The target was an LprI-like N-terminal domain-containing protein (lysozyme inhibitor family) from Alphaproteobacteria.

Target sequence, possibly a single domain: MIFGKKNTMRMLTGILFAALLPAAAAAQDQESACRDAQTQLELNECSARAYQSADGALNDAYKAAMAVVKDWSSDSQDKLRDAQRLWIAYRDKACEIHVYPQSGSITPLLVNECLLKITRDRTTDLESLAQGLGN

Starting minibinder: SIYRLIYEFIRLVFSKGESGALDEFEEKFPEFFSDGFPDDEEPTPEQQEKMKKFLKEKIKKLEQ

Modelled complex:
């Protein structure tokens, strides 16, 4: 869940402030695991975990940006939400191409690294927006 | 290991947007891109050395 609906404060249970490692530290740990991989399967697995961590960082950046843009206009959050939904649809399609022309043992690594790049780029954009670079 | 070089190469391909380097890798080493890549067959020392040379050269070029 990237966000809760308006006026839905009781849905915060899925967004617990549990003591999780910061996304940057978790990403560094997964990068080290990928550098120590001894098989293609291990590369595929560590890259998947790195993408999961990057997805978490994206969601955090999105929440921060939503909080900042809330006071810019009466419809600013709706516009950012619409943009994010379109970006998610793009992301999900953009990396599927790496299963062609033929999938193989390296294919999960290719897909995960593609997803990592796109997700980290969007996270950087959202973090810049949250820091007030939007206007 | 060869897998560390594969990891570094693929990361640079996507971070730099260099799809041509990936196409060259697939053309020279198609065994990673075929269905049923053999898990019970390691590359020979000669194949590993050829692959290491390719990957080191491409990583160096991509980092420029």
């Amino acid at each position: 869940m990237i966000f809760g609906k308006k006026n839905t404060m009781r849905m915060l249970t899925g967004i617990l402030f549990a003591a999780l490692l910061p996304a940057a530290a978790a990403a560094q740990d997964q990068e080290s695991a990928c550098r120590d991989a001894q098989t293609q399967l291990e590369l595929n697995e560590c890259s998947a975990r790195a993408y999961q961590s990057a997805d978490g960082a994206l969601n955090d950046a999105y929440k921060a940006a939503m909080a900042v843009v809330k006071d810019w206009s009466s419809d600013s959050q709706d516009k950012l939400r619409d943009a994010q939904r379109l970006w998610i649809a793009y992301r999900d399609k953009a990396c599927e191409i790496h299963v062609y022309p033929q999938s193989g043992s390296i294919t999960p690594l290719l897909v995960n690294e593609c997803l990592l790049k796109i997700t980290r780029d969007r996270t950087t954009d959202l973090e810049s927006l949250a820091q007030g670079l939007g206007n | 290991s060869i897998y560390r070089l594969i990891y570094e190469f693929i990361r640079l391909v996507f971070s730099k947007g260099e799809s041509g380097a990936l196409d060259e890798f697939e053309e020279k080493f198609p065994e990673f891109f075929s269905d049923g890549f053999p898990d019970d067959e390691e590359p020979t020392p000669e194949q590993q050395e050829k692959m290491k040379k390719f990957l080191k050269e491409k990583i160096k070029k991509l980092e420029q």

All structures were predicted, and each outcome came from comparing computed interfaces, with nothing measured.

## Trial 1: Tyr7 and Ile10

The binder's first helix received phenylalanine in place of both Tyr7 and Ile10. The tyrosine had rested against the target's Glu31, Cys34, Arg35 and Leu43, the isoleucine against Leu109, Leu110 and Glu113. The variant scored below the starting design, which remained the reference, the design to build on until another surpassed it. No reliable placement emerged to show whether the missing hydroxyl or the added bulk mattered.

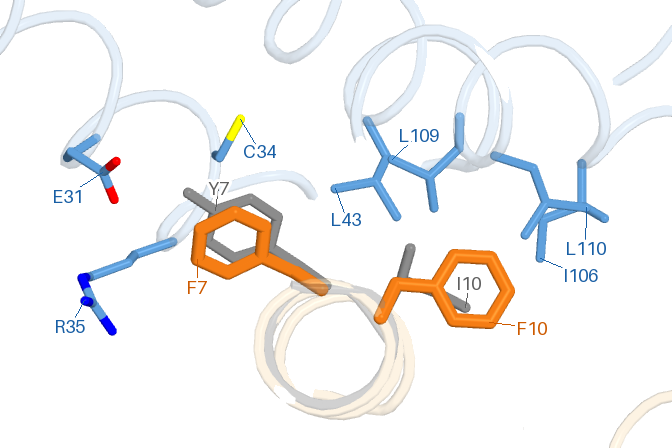
Phenylalanine at positions 7 and 10 near target Glu31, Leu43 and Leu110, with old side chains gray, new ones orange and target residues blue. In every panel, a dashed line is a polar contact in that particular model; the description keeps to bonds found in a majority of the models.

## Trial 2: Phe33 and Asp35

The binder's central loop took leucine in place of Phe33, which had touched target Ile106, and glutamine in place of Asp35, whose backbone had hydrogen-bonded to that of target Ser103. This pair scored far below the reference. Its position on the target was uncertain, leaving the cause unresolved.

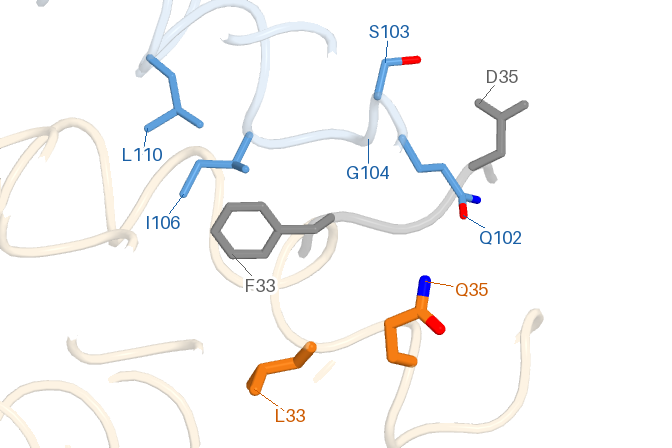
Leu33 and Gln35, overlaid on the earlier design's pose, near target Ser103 and Ile106.

## Trial 3: Phe32 and Glu42

Leucine in place of Phe32 accompanied glutamine in place of Glu42, both in the binder's loop. Phe32 had leaned on target Ile106 and made backbone hydrogen bonds with Ser105 and Ile106; Glu42 had no regular partner. The design scored above the reference and replaced it. Leu32 preserved those contacts and added a backbone bond to target Ser105, while Gln42 hydrogen-bonded to the backbone of target Gln38. Either mutation could have helped anchor the loop.

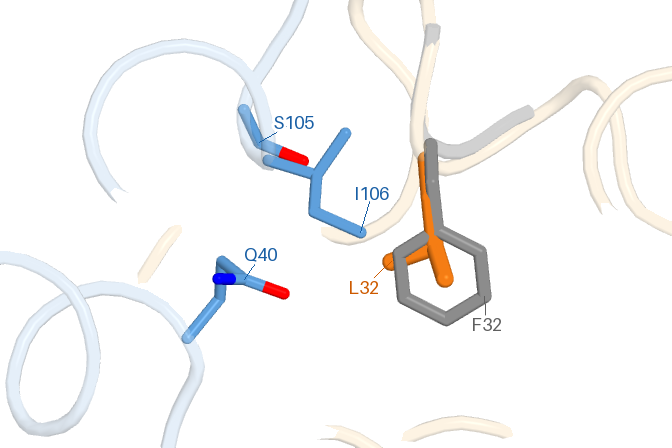
Leucine in place of Phe32, beside target Gln40, Ser105 and Ile106.

## Trial 4: Ile6 and Phe14

The first helix received leucine in place of Ile6, which had met target Leu43, and lysine in place of Phe14, which had sat among target His98, Leu110, Glu113 and Cys114. The result scored far below the reference. It could not be placed reliably, but a flexible, charged chain was plausibly a poor substitute for the ring's broad packing surface.

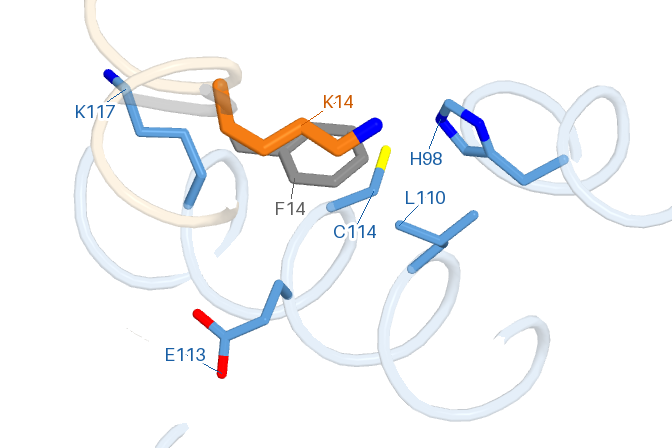
Lysine in place of Phe14, near target His98, Leu110, Glu113 and Cys114.

## Trial 5: Pro38 and Glu63

This trial put serine in place of Pro38 in the binder's loop and lysine in place of Glu63 in its third helix. Neither original residue had consistently reached the target. Scoring above the reference, the variant became the new one. Ser38 only grazed target Ser105 and Lys63 found no lasting partner, so their contacts did not explain the gain.

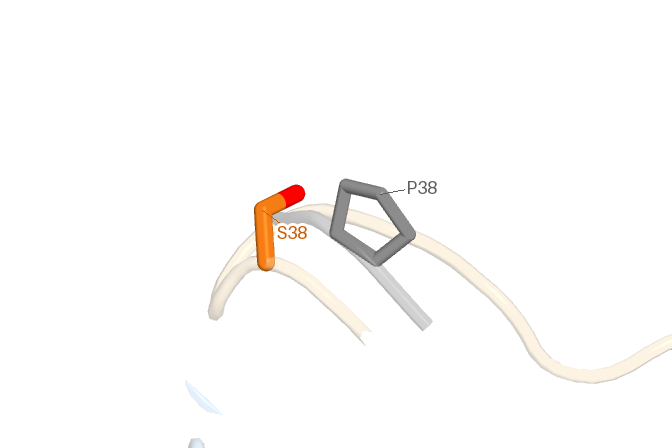
Serine in place of Pro38, with no target residue near enough to draw.

## Trial 6: Ser1 and Arg11

The binder took leucine in place of Ser1, which had brushed target Ala37 and Gln38, and glycine in place of Arg11, which had formed salt bridges from the first helix to target Glu31 and Glu113. Together they scored far below the reference. Leu1 made no persistent contact, and Gly11 scarcely reached Glu113. Losing the charge pairs was the likely cost, perhaps compounded by glycine's tendency to loosen helices.

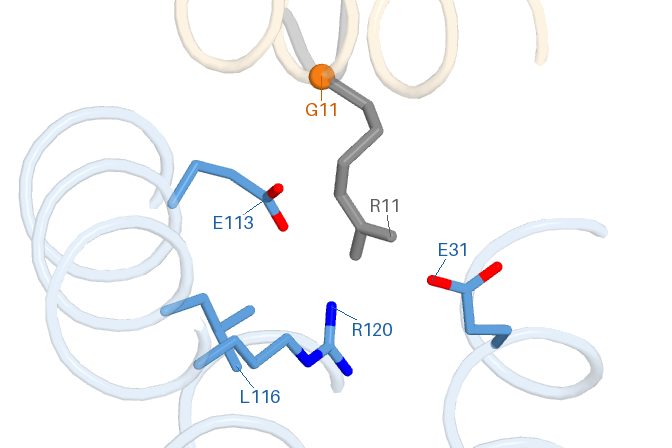
Glycine in place of Arg11, near target Glu31 and Glu113.

## Trial 7: Phe14 and Asp35

Tyrosine in place of Phe14 added a hydroxyl to the ring lying against target His98 and Leu110, while histidine in place of Asp35 altered a residue in faint contact with target Ser103. The variant scored far below the reference. Tyr14 retained the packing and hydrogen-bonded to His98, and His35 skimmed target Ser105, but binder Gln42 lost its bond to target Gln38. The new hydrogen bond may not have repaid the cost of stripping water from the hydroxyl.

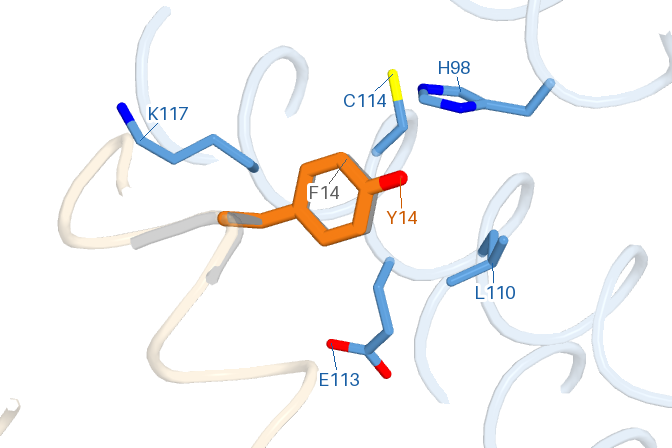
Tyrosine in place of Phe14, beside target His98 and Leu110.

## Trial 8: Ile10 and Ser15

The first helix carried leucine in place of Ile10 and glutamate in place of Ser15. Ile10 had nestled against target Leu109, Leu110 and Glu113, whereas Ser15 had just reached target Lys117. These mutations scored far below the reference. Leu10 exchanged Glu113 for target Ile106, and Glu15 formed no salt bridge with Lys117. Binder Arg11 also stopped packing against Glu113, suggesting that different branching at position 10 might have disturbed the helix's fit.

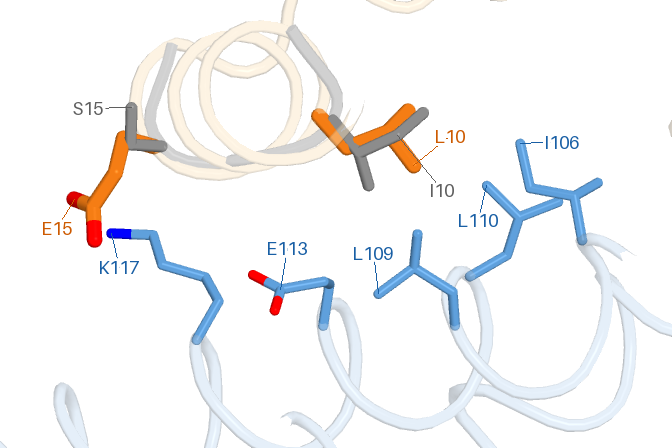
Leu10 and Glu15 near target Ile106, Leu109, Leu110 and Lys117.

## Trial 9: Tyr3 and Tyr7

Phenylalanine in place of Tyr3 and arginine in place of Tyr7 changed the same helix. Tyr3 had covered target Gln38, Thr39, Gln40 and Leu43; Tyr7 had covered Cys34, Arg35 and Leu43. The design scored far below the reference. Phe3 kept its neighbours, and Arg7 formed salt bridges with target Glu31 and Glu113, but binder Arg11 lost its own bridge to Glu113. The arginines probably competed for the same carboxylates.

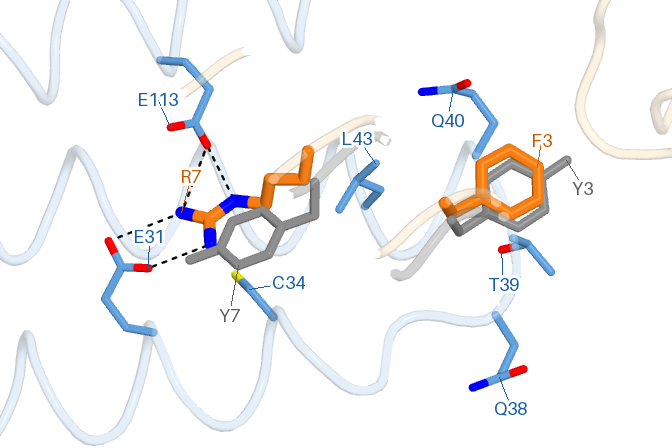
Phe3 and Arg7 near target Glu31, Gln38, Leu43 and Glu113.

## Trial 10: Arg11 and Phe14

Asparagine in place of Arg11 and glutamine in place of Phe14 put neutral amides where the binder had paired with target Glu31 and Glu113 and pressed against His98 and Leu110. This combination scored far below the reference. No dependable arrangement was predicted, plausibly because charge pairing and aromatic packing were removed together.

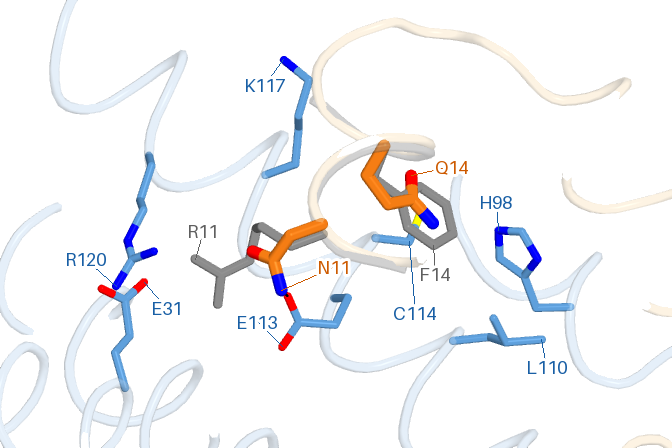
Asn11 and Gln14 near target Glu31, His98, Leu110 and Glu113.

## Trial 11: Phe33 and Asp39

The binder's loop received glutamine in place of Phe33, which had lain against target Ile106 and Leu110, and leucine in place of Asp39, which had met target Leu41 through packing and a backbone hydrogen bond. The pair scored far below the reference. Gln33 merely brushed target Gln102 through Gly104, while Leu39 touched Leu41 and Ser105 without that bond. Binder Leu32 also lost its backbone bond to Ile106, so the loop had probably become less firmly seated.

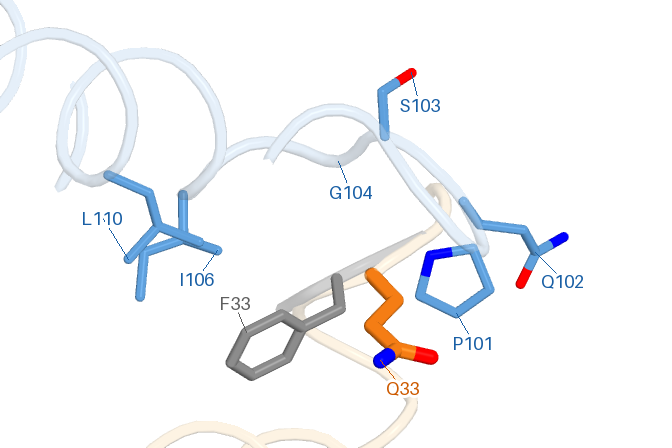
Glutamine in place of Phe33, near target Gln102, Ile106 and Leu110.

## Trial 12: Arg11 and Ser34

Tryptophan in place of Arg11, the partner of target Glu31 and Glu113, came with tyrosine in place of Ser34, which had skirted the target loop from Gln102 to Ser105. The outcome was a score far below the reference. Trp11 settled against target Leu116 and Tyr34 against Gln102. The added packing apparently could not replace the salt bridges.

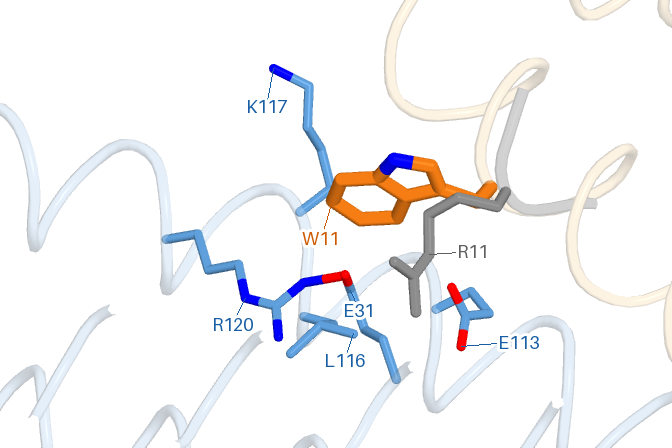
Tryptophan in place of Arg11, near target Glu31, Glu113 and Leu116.

## Trial 13: Glu26 and Gln47

The binder's second helix took arginine in place of Glu26, which had lightly touched target Pro101, and its third took leucine in place of Gln47, which had no stable target contact. The variant scored above the reference, and both mutations were carried forward. Arg26 lay against Pro101, while Leu47 stayed uninvolved. Arginine's long side chain may have suited the proline ring, although it was not tested alone.

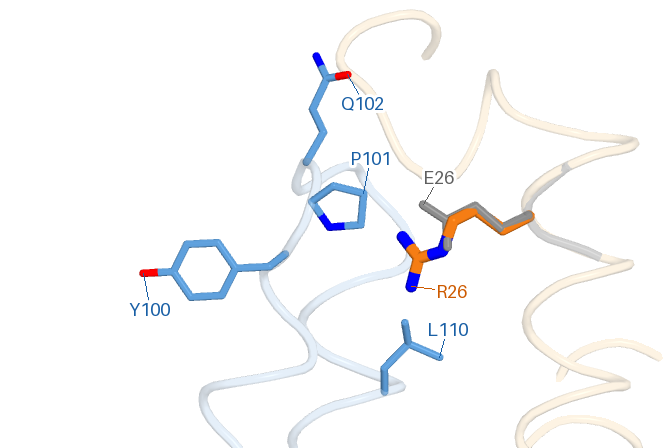
Arginine in place of Glu26, beside target Pro101.

## Trial 14: Arg26 and Phe37

Threonine in place of Arg26 shortened the side chain resting on target Pro101, and glutamine in place of Phe37 changed a loop residue that had grazed target Ser105. This design scored below the reference. Gln37 kept that marginal contact, but Thr26 no longer engaged the target, suggesting that reach mattered there.

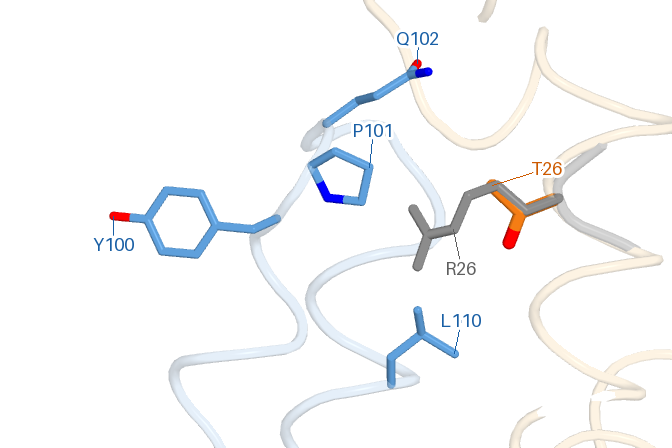
Threonine in place of Arg26, with target Tyr100, Pro101 and Gln102.

## Trial 15: Phe25 and Arg26

The second helix received tyrosine in place of Phe25, at the fringe of target Ile106, and methionine in place of Arg26, against target Pro101. These scored below the reference. Both contacts survived and binder Phe33 gained contacts with target Gln102, but binder Leu32 lost its packing on Ile106 and its bonds to the target backbone. The loop had apparently shifted, and reaching Pro101 was not sufficient.

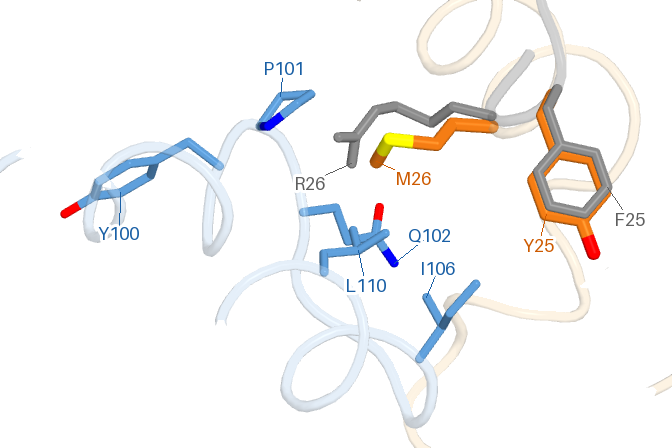
Tyr25 and Met26 near target Pro101 and Ile106.

## Trial 16: Phe33 and Ser34

The binder's loop carried tyrosine in place of Phe33, a neighbour of target Ile106 and Leu110, and histidine in place of Ser34, by now resting against target Gln102. The variant scored far below the reference. Yet the packing persisted, Tyr33 made a backbone hydrogen bond with target Gly104, and His34 hydrogen-bonded to Gln102. These contacts left the drop unexplained.

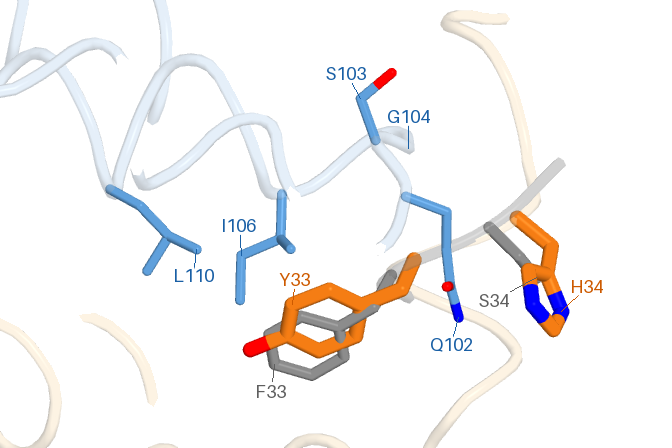
Tyr33 and His34 near target Gln102, Gly104 and Ile106.

## Trial 17: Leu32 and Ser34

Phenylalanine in place of Leu32 restored the starting residue beside target Ser105 and Ile106, and phenylalanine in place of Ser34 put a ring beside target Gln102. The result scored below the reference. Both rings made contact, but position 32 lost its backbone bonds and binder Gln42 released target Gln38. Since Phe32 had made those backbone bonds in the starting design, their loss probably depended on the surrounding mutations.

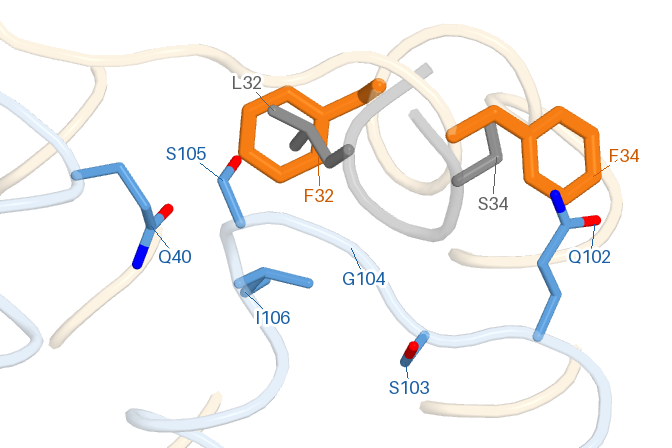
Phenylalanine at positions 32 and 34 near target Gln102, Ser105 and Ile106.

## Trial 18: Phe33 and Ser34 revisited

Tyrosine in place of both Phe33 and Ser34 changed the binder residues facing target Ile106, Leu110 and Gln102. The pair scored far below the reference. Those contacts remained and Tyr33 again bonded to the backbone of target Gly104, while binder Tyr3 lost touch with target Ala37. A hydroxyl beside nonpolar residues at position 33, or bulk at 34, might have been responsible.

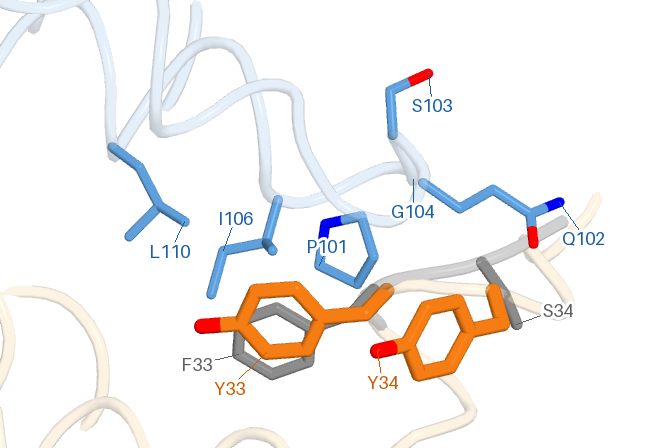
Tyrosine at positions 33 and 34 near target Gln102, Ile106 and Leu110.

## What the predictions favored

The best design came from trial 13 and scored far above the start, with a confidently predicted interface. It had acquired Arg26, Leu32, Ser38, Gln42, Leu47 and Lys63.

Final sequence: SIYRLIYEFIRLVFSKGESGALDEFREKFPELFSDGFSDDEQPTPELQEKMKKFLKEKIKKLKQ

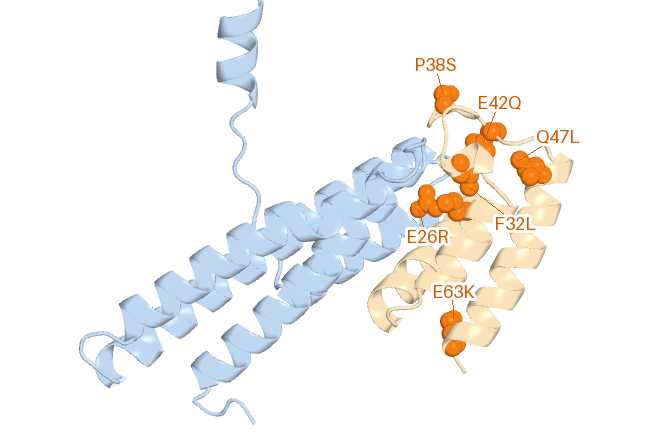
The final complex, with the target pale blue, the binder pale orange and side chains differing from the start as orange spheres.

Because mutations came in pairs, preferences at single positions remained inferences. On the binder's first helix, the predictions favored keeping Tyr3, Ile6 and Tyr7 around target Leu43, the branched Ile10 against target Leu109 and Leu110, and the nonpolar ring of Phe14 beside target His98. Position 11 called for a long, positive side chain, with arginine bridging target Glu31 and Glu113.

Elsewhere, they favored hydrophobic Leu32 and Phe33 over target Ile106, a small serine at 34, and Arg26 reaching target Pro101. Hydrogen bonds to the target's backbone held the modelled loop, from Leu32 to Ser105 and Ile106, from Asp39 to Gln40 and Leu41, and from Gln42 to Gln38.

The predictions disfavored removing the charge at binder position 11, adding a competing arginine at 7, reshaping the side chain at 10, introducing polar groups at 14 or 33, and placing rings at 34. Even a new hydrogen bond or salt bridge did not compensate in variants that made such changes.